Scientist: How does a nanobody grip a site where hydrophobic side chains and exposed loop backbone lie among acidic residues? The target is a 4Fe-4S ferredoxin-type domain-containing protein.

Target sequence: MRVDGTFIGVQVDDAAAQDGAIAAKLTEVCPVDIFADAGGTVQVVEGNVDECVLCRLCMDATPAGTVTILKLYDDEATLA

Starting nanobody: QVQLQESGGGLVQPGGSLTLSCAASGYTIYDYLNGWFRQAPGKENEGVAAIRSYSDRATYADSVKGRFTISRDNAKDTVYLRMNSLKPEDTAIYYCASWYRDYEEYRIIDYWGQGTQVTVSS

In silico complex, binder last:
């Protein structure tokens, strides 16, 4: 799944988005509440996407490839 | 010149309270998203609390909800973190930071403070 704001794009692996442990973890770690747990699935809260502070916490807390943060303002470069 | 300076850290007993301050100079904090991060020795950086630009909307890490409160005084360009019911696991260097969404230049600008040590004694 992919949800874009003006500055930031958020991409979550489709299979991982159905994992209740991933949904709980992403909701826990994001300091600006980009993620929510929608009945055991990942919800990306579109209104909060541009509030991303590029902290890497969601990427670091989940398996590689689970979450990708795209800097739309920088030619969609992925946050490393 | 833009600067962020933390203060208010120190040694406190478990169950105690501290209030951290983050004084900004060179910009207006109301226009920025402001937040606190912390890093314990040998551990990853983690987000603690954030308060939005142009609003009083605040978010908190689950580990600090109900114990910590972020606030902002726009007249003083200062962000606060009130920490109650402190636990040994809250021991860390606490950093304040600010983020600006520059629509004209189409970029995000961030500023970080130097950090202030909080130690909760065992």
């Amino acid at each position: 799944m992919r949800v874009d704001g003006t500055f930031i794009g958020v991409q979550v692996d489709d299979a991982a988005a159905q994992d209740g442990a991933i949904a709980a973890k992403l909701t826990e770690v994001c300091p600006v509440d980009i993620f929510a747990d929608a009945g055991g699935t990942v919800q990306v809260v579109e209104g909060n996407v541009d509030e991303c502070v590029l902290c890497r916490l969601c990427m670091d807390a989940t398996p590689a490839g689970t979450v990708t943060i795209l800097k739309l303002y920088d030619d969609e470069a992925t946050l490393a | 010149q833009v600067q962020l300076q933390e203060s208010g850290g120190g040694l406190v007993q478990p169950g105690g309270s501290l209030t951290l301050s983050c004084a900004a100079s060179g910009y207006t904090i109301y226009d920025y998203l402001n937040g606190w991060f912390r890093q314990a020795p040998g551990k990853e950086n983690e987000g603690v609390a954030a308060i939005r630009s142009y609003s009083d909307r605040a978010t908190y890490a689950d580990s600090v909800k109900g114990r910590f409160t972020i606030s902002r005084d726009n007249a003083k360009d200062t962000v606060y973190l009130r920490m109650n019911s402190l636990k040994p696991e809250d021991t860390a260097i606490y950093y304040c930071a600010s983020w600006y969404r520059d629509y004209e230049e189409y970029r995000i600008i961030d500023y970080w403070g130097q950090g202030t040590q909080v130690t909760v004694s065992s």

Colleague: It has to cover the greasy parts without leaving buried polar groups unpaired. All the structures and binding effects we discuss are computed, not measured. Numbering is sequential along each chain and follows no antibody scheme.

Scientist: What does p.Arg101Leu/p.Tyr103Arg/p.Tyr106Arg do in the binder's CDR3?

Colleague: The predicted effect is negative, so the starting design remains the current lead. All three original residues touch target Phe7, while Arg101 and Tyr106 also hydrogen-bond to target backbone. The candidate has no reliable pose, but removing two rings and an arginine plausibly dismantles that patch.

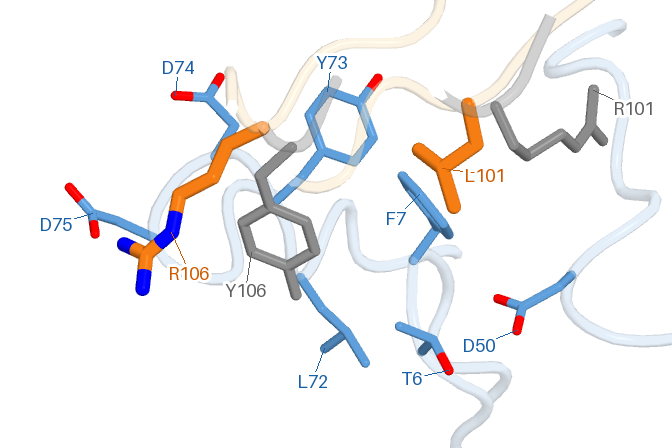
Edits p.Arg101Leu/p.Tyr106Arg overlaid on the earlier pose near target Thr6, Phe7 and Asp50, with old side chains gray, new ones orange and target residues blue. In every panel, a dashed line is a polar contact in that particular model; the text counts only contacts that most of the models share.

Scientist: And p.Arg52Gly/p.Ser53Ile, in CDR2?

Colleague: This candidate is predicted to bind more tightly and becomes the current lead. Gly52 gives up a salt bridge to target Glu51, while Ile53, unlike serine, rests against target Glu51 and Val53. The pose shifts: binder Phe37, Gly47 and Ala50 gain contacts with target Arg56, Asp60 and Pro31, respectively, and binder Glu44 leaves the like charge of target Asp60. Better seating may outweigh the lost bridge.

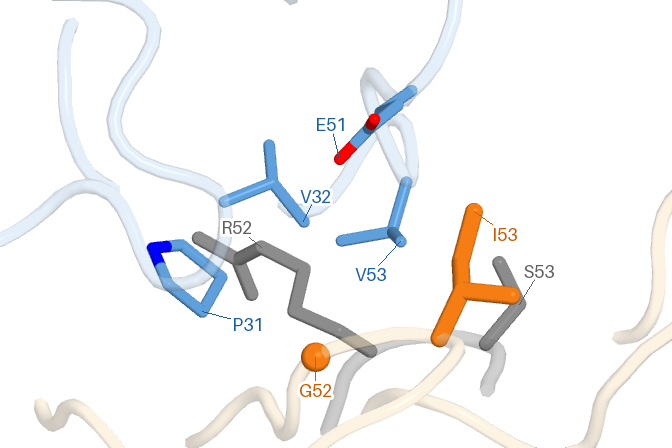
Edits p.Arg52Gly/p.Ser53Ile near target Pro31, Val32, Glu51 and Val53, with the old binder overlaid on the new pose.

Scientist: What about p.Tyr106Trp/p.Ile108Val, in CDR3?

Colleague: That is computed to be strongly unfavorable, and is dropped. Both original side chains lie against target Phe7 and Tyr73. A larger ring and a shorter aliphatic group may fit those aromatics poorly, though no dependable pose shows how.

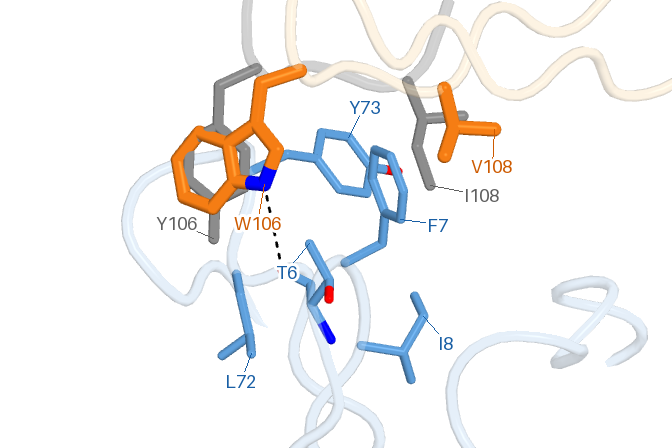
Edits p.Tyr106Trp/p.Ile108Val beside target Thr6, Phe7, Ile8, Leu72 and Tyr73.

Scientist: How does p.Ile29Asp/p.Glu105Tyr fare?

Colleague: It is predicted to be helpful, and both edits carry forward. Neither position, in CDR1 and CDR3 respectively, touches the target steadily before or after. Binder Ile108 gains contact with target Leu54, but the contacts don't really explain the result.

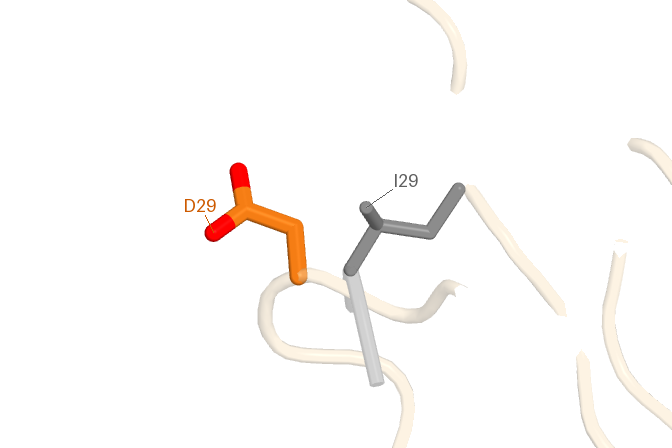
Edit p.Ile29Asp, with no target residue near enough to draw.

Scientist: What happens with p.Asn34Ile/p.Arg101Met?

Colleague: The predicted effect is strongly negative, so the current lead stands. Asn34 in CDR1 touches target Val53, and Arg101 hydrogen-bonds to the backbone of target Asp50 and Cys52. Methionine's side chain cannot donate such bonds, a plausible cause, but the pose is uncertain and either edit could be responsible.

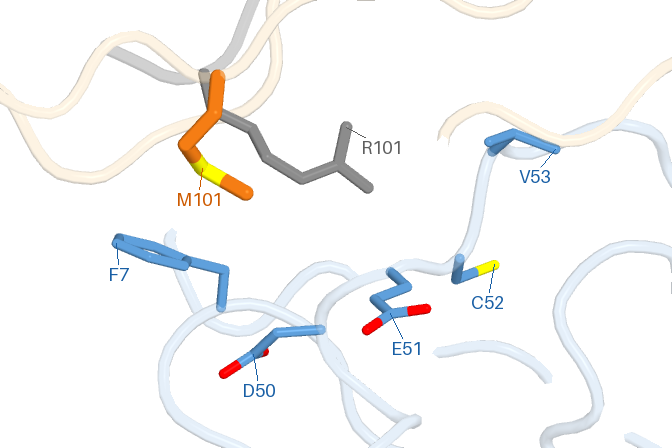
Edit p.Arg101Met beside target Phe7, Asp50 and Cys52.

Scientist: And p.Ala50Trp/p.Thr59Phe, in CDR2?

Colleague: This one is predicted to bind much more weakly and is set aside. Ala50 sits against target Pro31 and Cys55, while Thr59 touches that proline and hydrogen-bonds to target Val29's backbone. The candidate cannot be placed reliably; there is probably too little room for these rings.

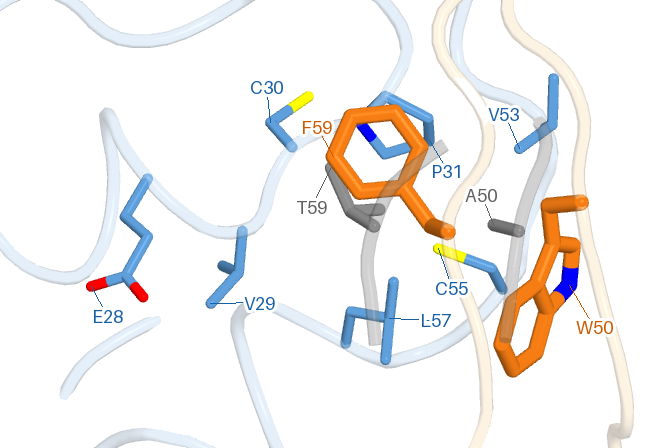
Edits p.Ala50Trp/p.Thr59Phe near target Val29, Pro31 and Cys55.

Scientist: What comes of p.Ile51Arg/p.Tyr103Ile/p.Ile108Met?

Colleague: It is computed to be unfavorable and isn't kept. Position 51 in CDR2 only grazes the target either way, and Ile103 and Met108 keep their predecessors' partners, including target Phe7. Binder Ala50 loses its contact with target Pro31, which may contribute, but no single edit can be blamed.

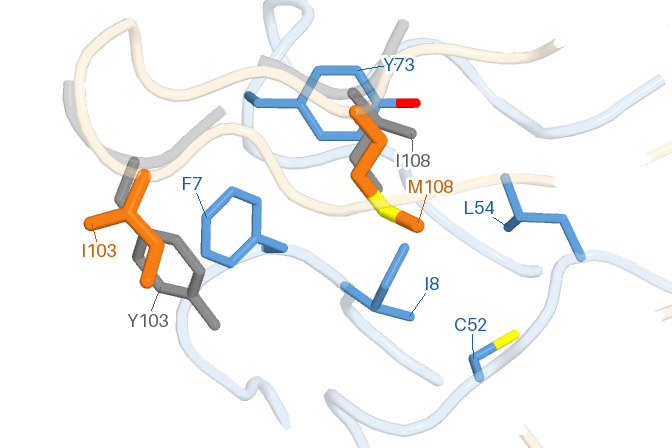
Edits p.Tyr103Ile/p.Ile108Met near target Phe7, Ile8, Leu54 and Tyr73.

Scientist: How about p.Ser55Gly/p.Ile108Tyr?

Colleague: The pair is predicted to be harmful, leaving the current lead unchanged. Gly55 in CDR2 loses a faint contact with target Pro31. Tyr108 keeps isoleucine's partners and adds hydrogen bonds to the backbone of target Asp50 and Cys52. However, binder Ile53 loses target Val53, and binder Trp99 loses target Leu54. The new bonds may not repay the cost of accommodating the ring.

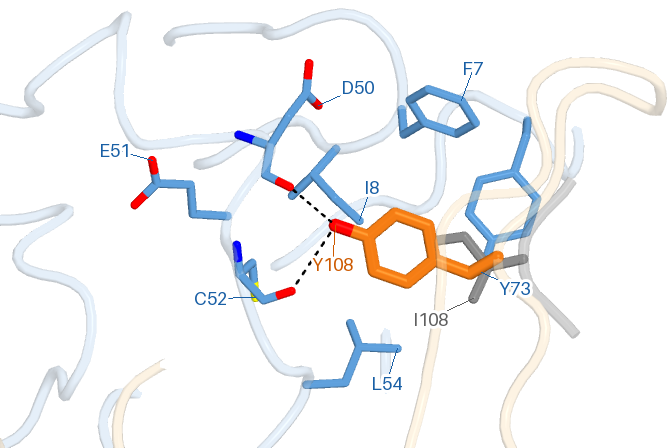
Edit p.Ile108Tyr among target Phe7, Asp50, Cys52, Leu54 and Tyr73.

Scientist: And p.Ser55Gly/p.Trp99Phe/p.Tyr106His?

Colleague: The predicted effect is positive, making this the current lead. Gly55 again loses its faint contact. In CDR3, Phe99 keeps target Leu54 but releases Val53. His106 retains the hydrogen bond to target Thr6's backbone and contact with target Phe7 and Tyr73, though not Leu72. Smaller rings seem sufficient, but contacts are only lost, here and elsewhere, so they don't explain the gain.

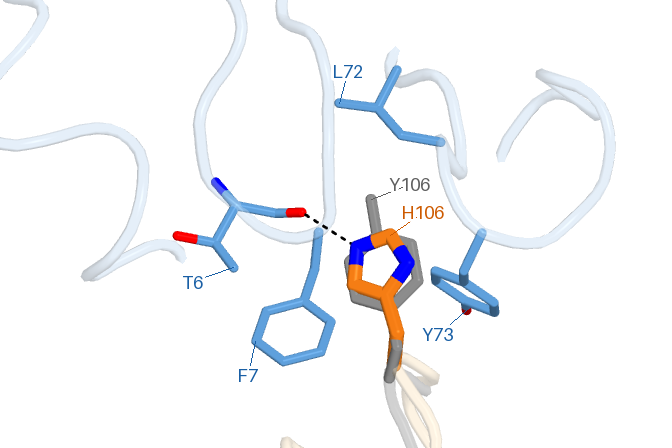
Edit p.Tyr106His beside target Thr6, Phe7, Leu72 and Tyr73.

Scientist: What does p.Tyr32Leu/p.Ile53Lys/p.Phe99His do?

Colleague: The candidate is predicted to bind more weakly and is dropped. Position 32 in CDR1 stays off the target, Lys53 forms a salt bridge with target Glu51, and His99 still meets target Leu54. Stripping water from charges may cancel the bridge's benefit, and polar histidine may suit leucine less than phenylalanine does.

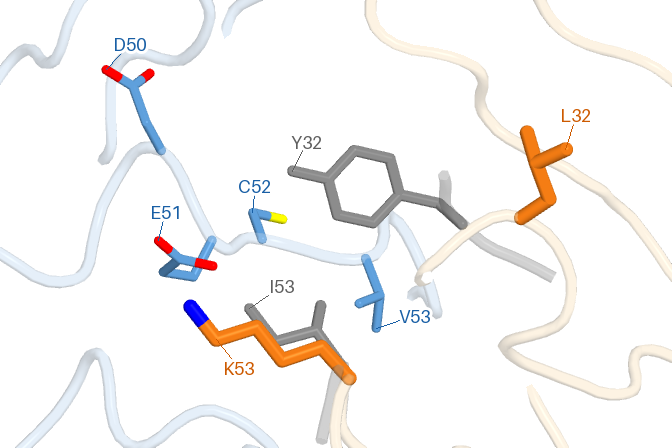
Edits p.Tyr32Leu/p.Ile53Lys with target Asp50, Glu51, Cys52 and Val53.

Scientist: What about p.Tyr32Asn/p.Ile53His/p.Arg57Tyr?

Colleague: That is predicted to be very harmful, and isn't adopted. Arg57 in CDR2, initially paired with target Glu51, bridges to target Asp33 in the current lead and hydrogen-bonds to the backbone of target Thr27, Glu28 and Cys30. Arginine suits such a helix end, where carbonyls often lack partners. Tyrosine keeps only the contact with target Pro31. His53 also loses target Glu51, while position 32 still makes no steady contact.

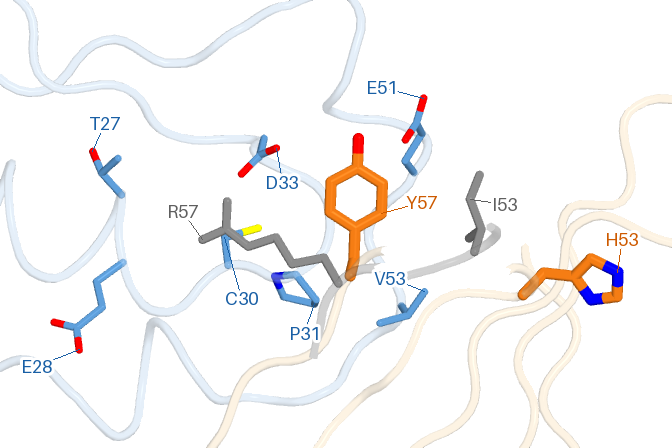
Edits p.Ile53His/p.Arg57Tyr near target Thr27, Glu28, Pro31, Asp33 and Glu51.

Scientist: How does p.Gly55Thr/p.Arg107Tyr compare?

Colleague: It is computed to be unfavorable, so the current lead holds. Thr55 brushes target Pro31, and Tyr107 in CDR3 touches target Tyr73 as arginine does. Binder Ile53 and Tyr54 gain contacts, but His106 loses its hydrogen bond to target Thr6 and its contact with target Tyr73, which may matter more.

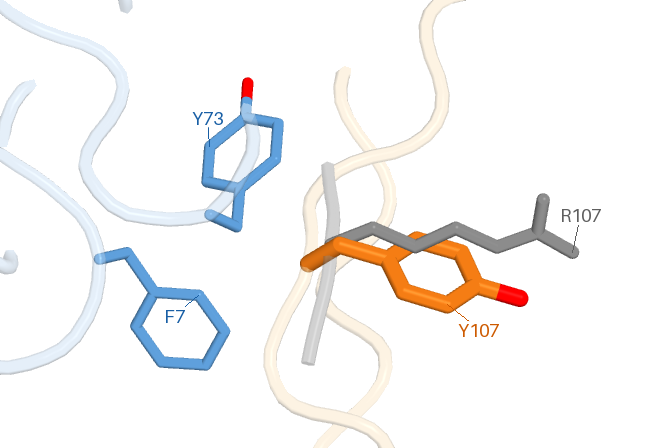
Edit p.Arg107Tyr beside target Phe7 and Tyr73.

Scientist: And p.Arg57Leu/p.Ile108Val?

Colleague: The predicted effect is strongly negative; neither edit stays. Leu57 touches target Pro31 but cannot supply arginine's hydrogen bonds or salt bridge. Val108 no longer reaches target Leu54, and binder His106 loses target Thr6 and Tyr73. Both the CDR2 and CDR3 patches appear to suffer.

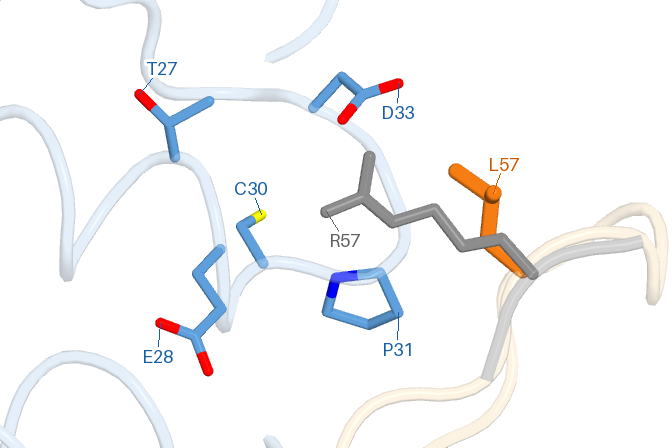
Edit p.Arg57Leu beside target Thr27, Glu28, Cys30, Pro31 and Asp33.

Scientist: What follows from p.Tyr54Arg/p.Thr59Tyr/p.Phe99Ile?

Colleague: This candidate is predicted to bind far more weakly and is discarded. In the current lead, Tyr54 in CDR2 skims target Glu51, Thr59 fits against target Val29 and Pro31, and Phe99 meets target Leu54. No trustworthy pose emerges. That recalls the earlier ring at position 59 and suggests crowding, although neither candidate isolates it.

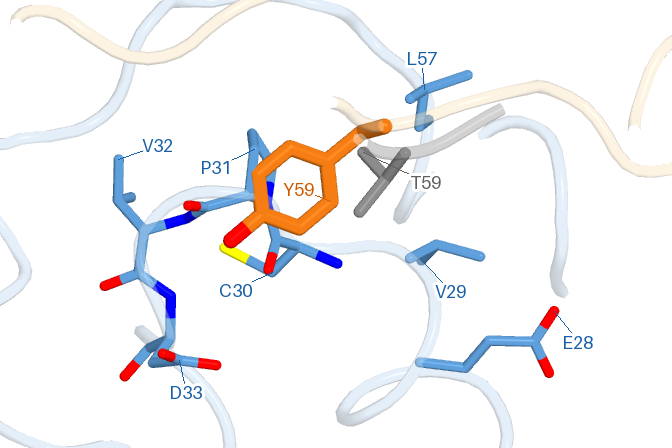
Edit p.Thr59Tyr overlaid on the earlier pose near target Val29, Cys30 and Pro31.

Scientist: How about p.Arg57Asn/p.Ile108Val?

Colleague: It is computed to be highly unfavorable and goes no further. The pose is unresolved, but asparagine, though polar, is neutral and probably too short to span target Asp33 and the nearby backbone. Valine may again fall short of target Leu54.

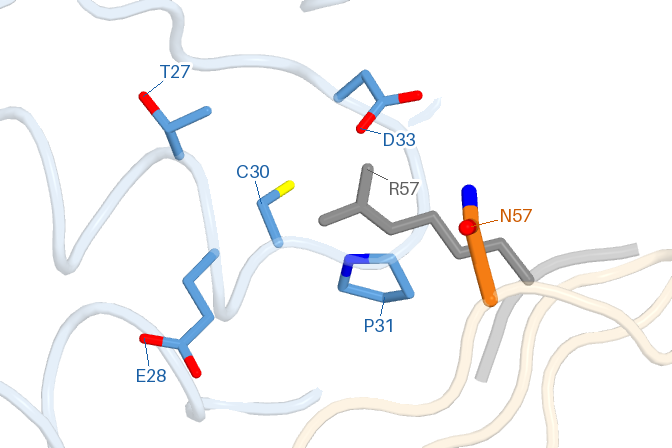
Edit p.Arg57Asn near target Thr27, Glu28, Cys30, Pro31 and Asp33.

Scientist: What does p.Asp29Ile/p.Gly52Arg/p.Asp110Ser give?

Colleague: A large negative effect is predicted, so the current lead remains. Neither Asp29 nor CDR3's Asp110 steadily touches the target, while Gly52 lies just against target Pro31 and Val32. The original arginine may no longer fit the shifted interface, but without a credible pose that is conjecture.

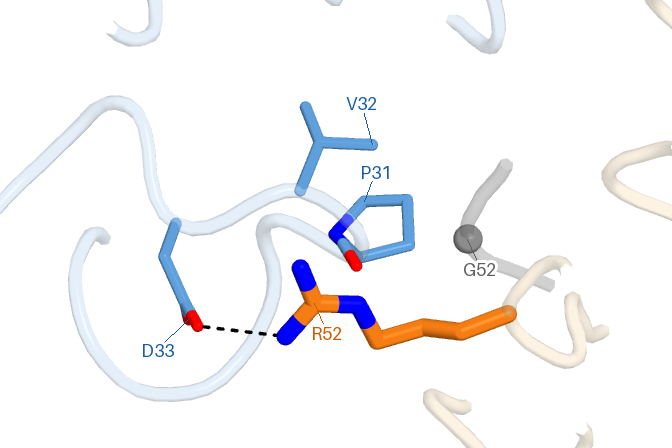
Edit p.Gly52Arg beside target Pro31, Val32 and Asp33.

Scientist: And p.Arg57Leu/p.Phe99Thr?

Colleague: The pair is predicted to be very harmful and is left behind. Leu57 again keeps only target Pro31. Thr99 touches target Val53 and Leu54, binder Arg101 gains a hydrogen bond to target Glu51's backbone, and binder Ile108 trades target Leu54 for Ile8. With position 108 unedited this time, suspicion grows that losing Arg57's polar network is costly.

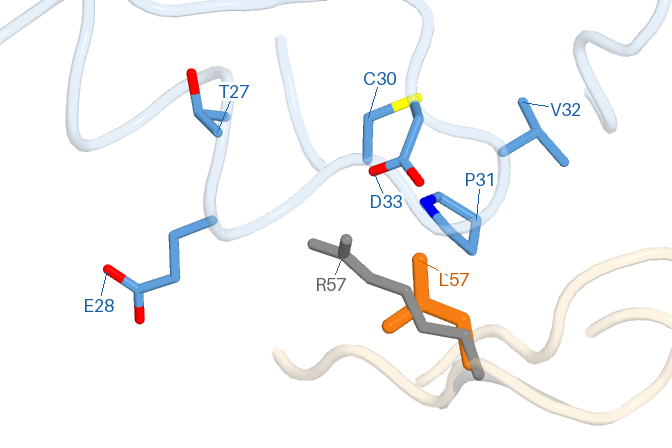
Edit p.Arg57Leu among target Thr27, Glu28, Pro31, Val32 and Asp33.

Scientist: What about p.Phe99Asn/p.Arg101Tyr/p.Ile108Leu?

Colleague: That is computed to be strongly unfavorable and isn't kept. Together, the replaced residues cover target Phe7, Leu54 and Tyr73, and Arg101 hydrogen-bonds to target Cys52's backbone. Changing their polarity and shape probably disrupts that fit, though the candidate's placement is too uncertain to tell.

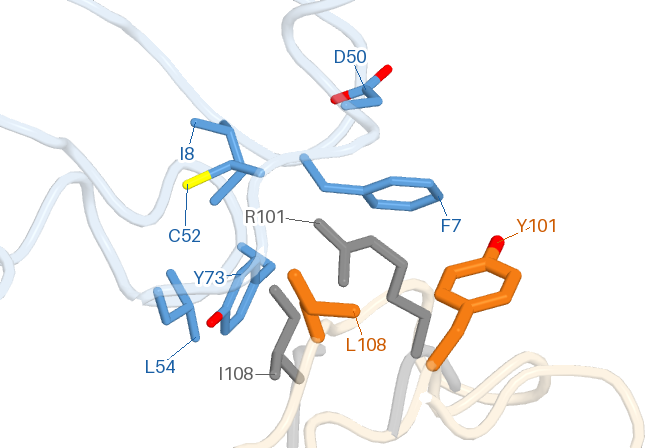
Edits p.Arg101Tyr/p.Ile108Leu near target Phe7, Cys52, Leu54 and Tyr73.

Scientist: Which design is best overall?

Colleague: The one carrying p.Ile29Asp/p.Arg52Gly/p.Ser53Ile/p.Ser55Gly/p.Trp99Phe/p.Glu105Tyr/p.Tyr106His. It is predicted to bind far more tightly than the start, with a confidently modelled interface.

Its sequence: QVQLQESGGGLVQPGGSLTLSCAASGYTDYDYLNGWFRQAPGKENEGVAAIGIYGDRATYADSVKGRFTISRDNAKDTVYLRMNSLKPEDTAIYYCASFYRDYEYHRIIDYWGQGTQVTVSS

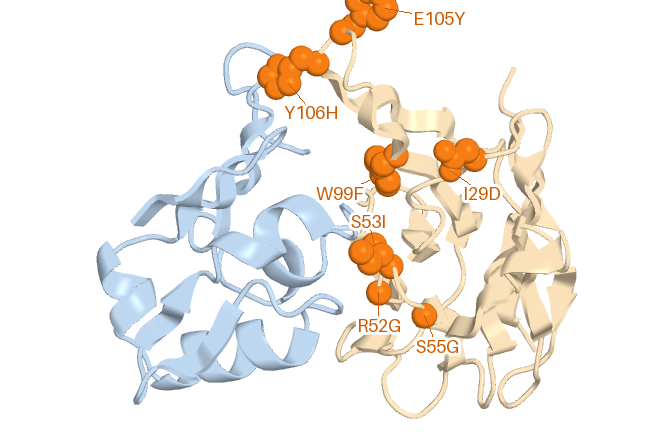
The whole final complex, with the target pale blue, the binder pale orange and side chains that differ from the start as orange spheres.

Scientist: So what does this target want from a binder?

Colleague: The predictions favor two anchoring patches, though grouped edits make each position's role an inference. Around target Pro31, they favor binder Arg57, whose long, charged side chain reaches both backbone and target Asp33, alongside compact residues at binder positions 50, 52 and 59. Nearby, they favor hydrophobic Ile53 on the binder, even against target Glu51.

Around target Phe7, Leu54 and Tyr73, they favor binder Ile108, rings at binder positions 99, 103 and 106, and backbone hydrogen bonds from binder Arg101 and His106. They disfavor replacing either anchoring arginine, adding bulk at the compact positions or reshaping Ile108. An extra salt bridge or hydrogen bond is not enough by itself to make a candidate's predicted binding tighter.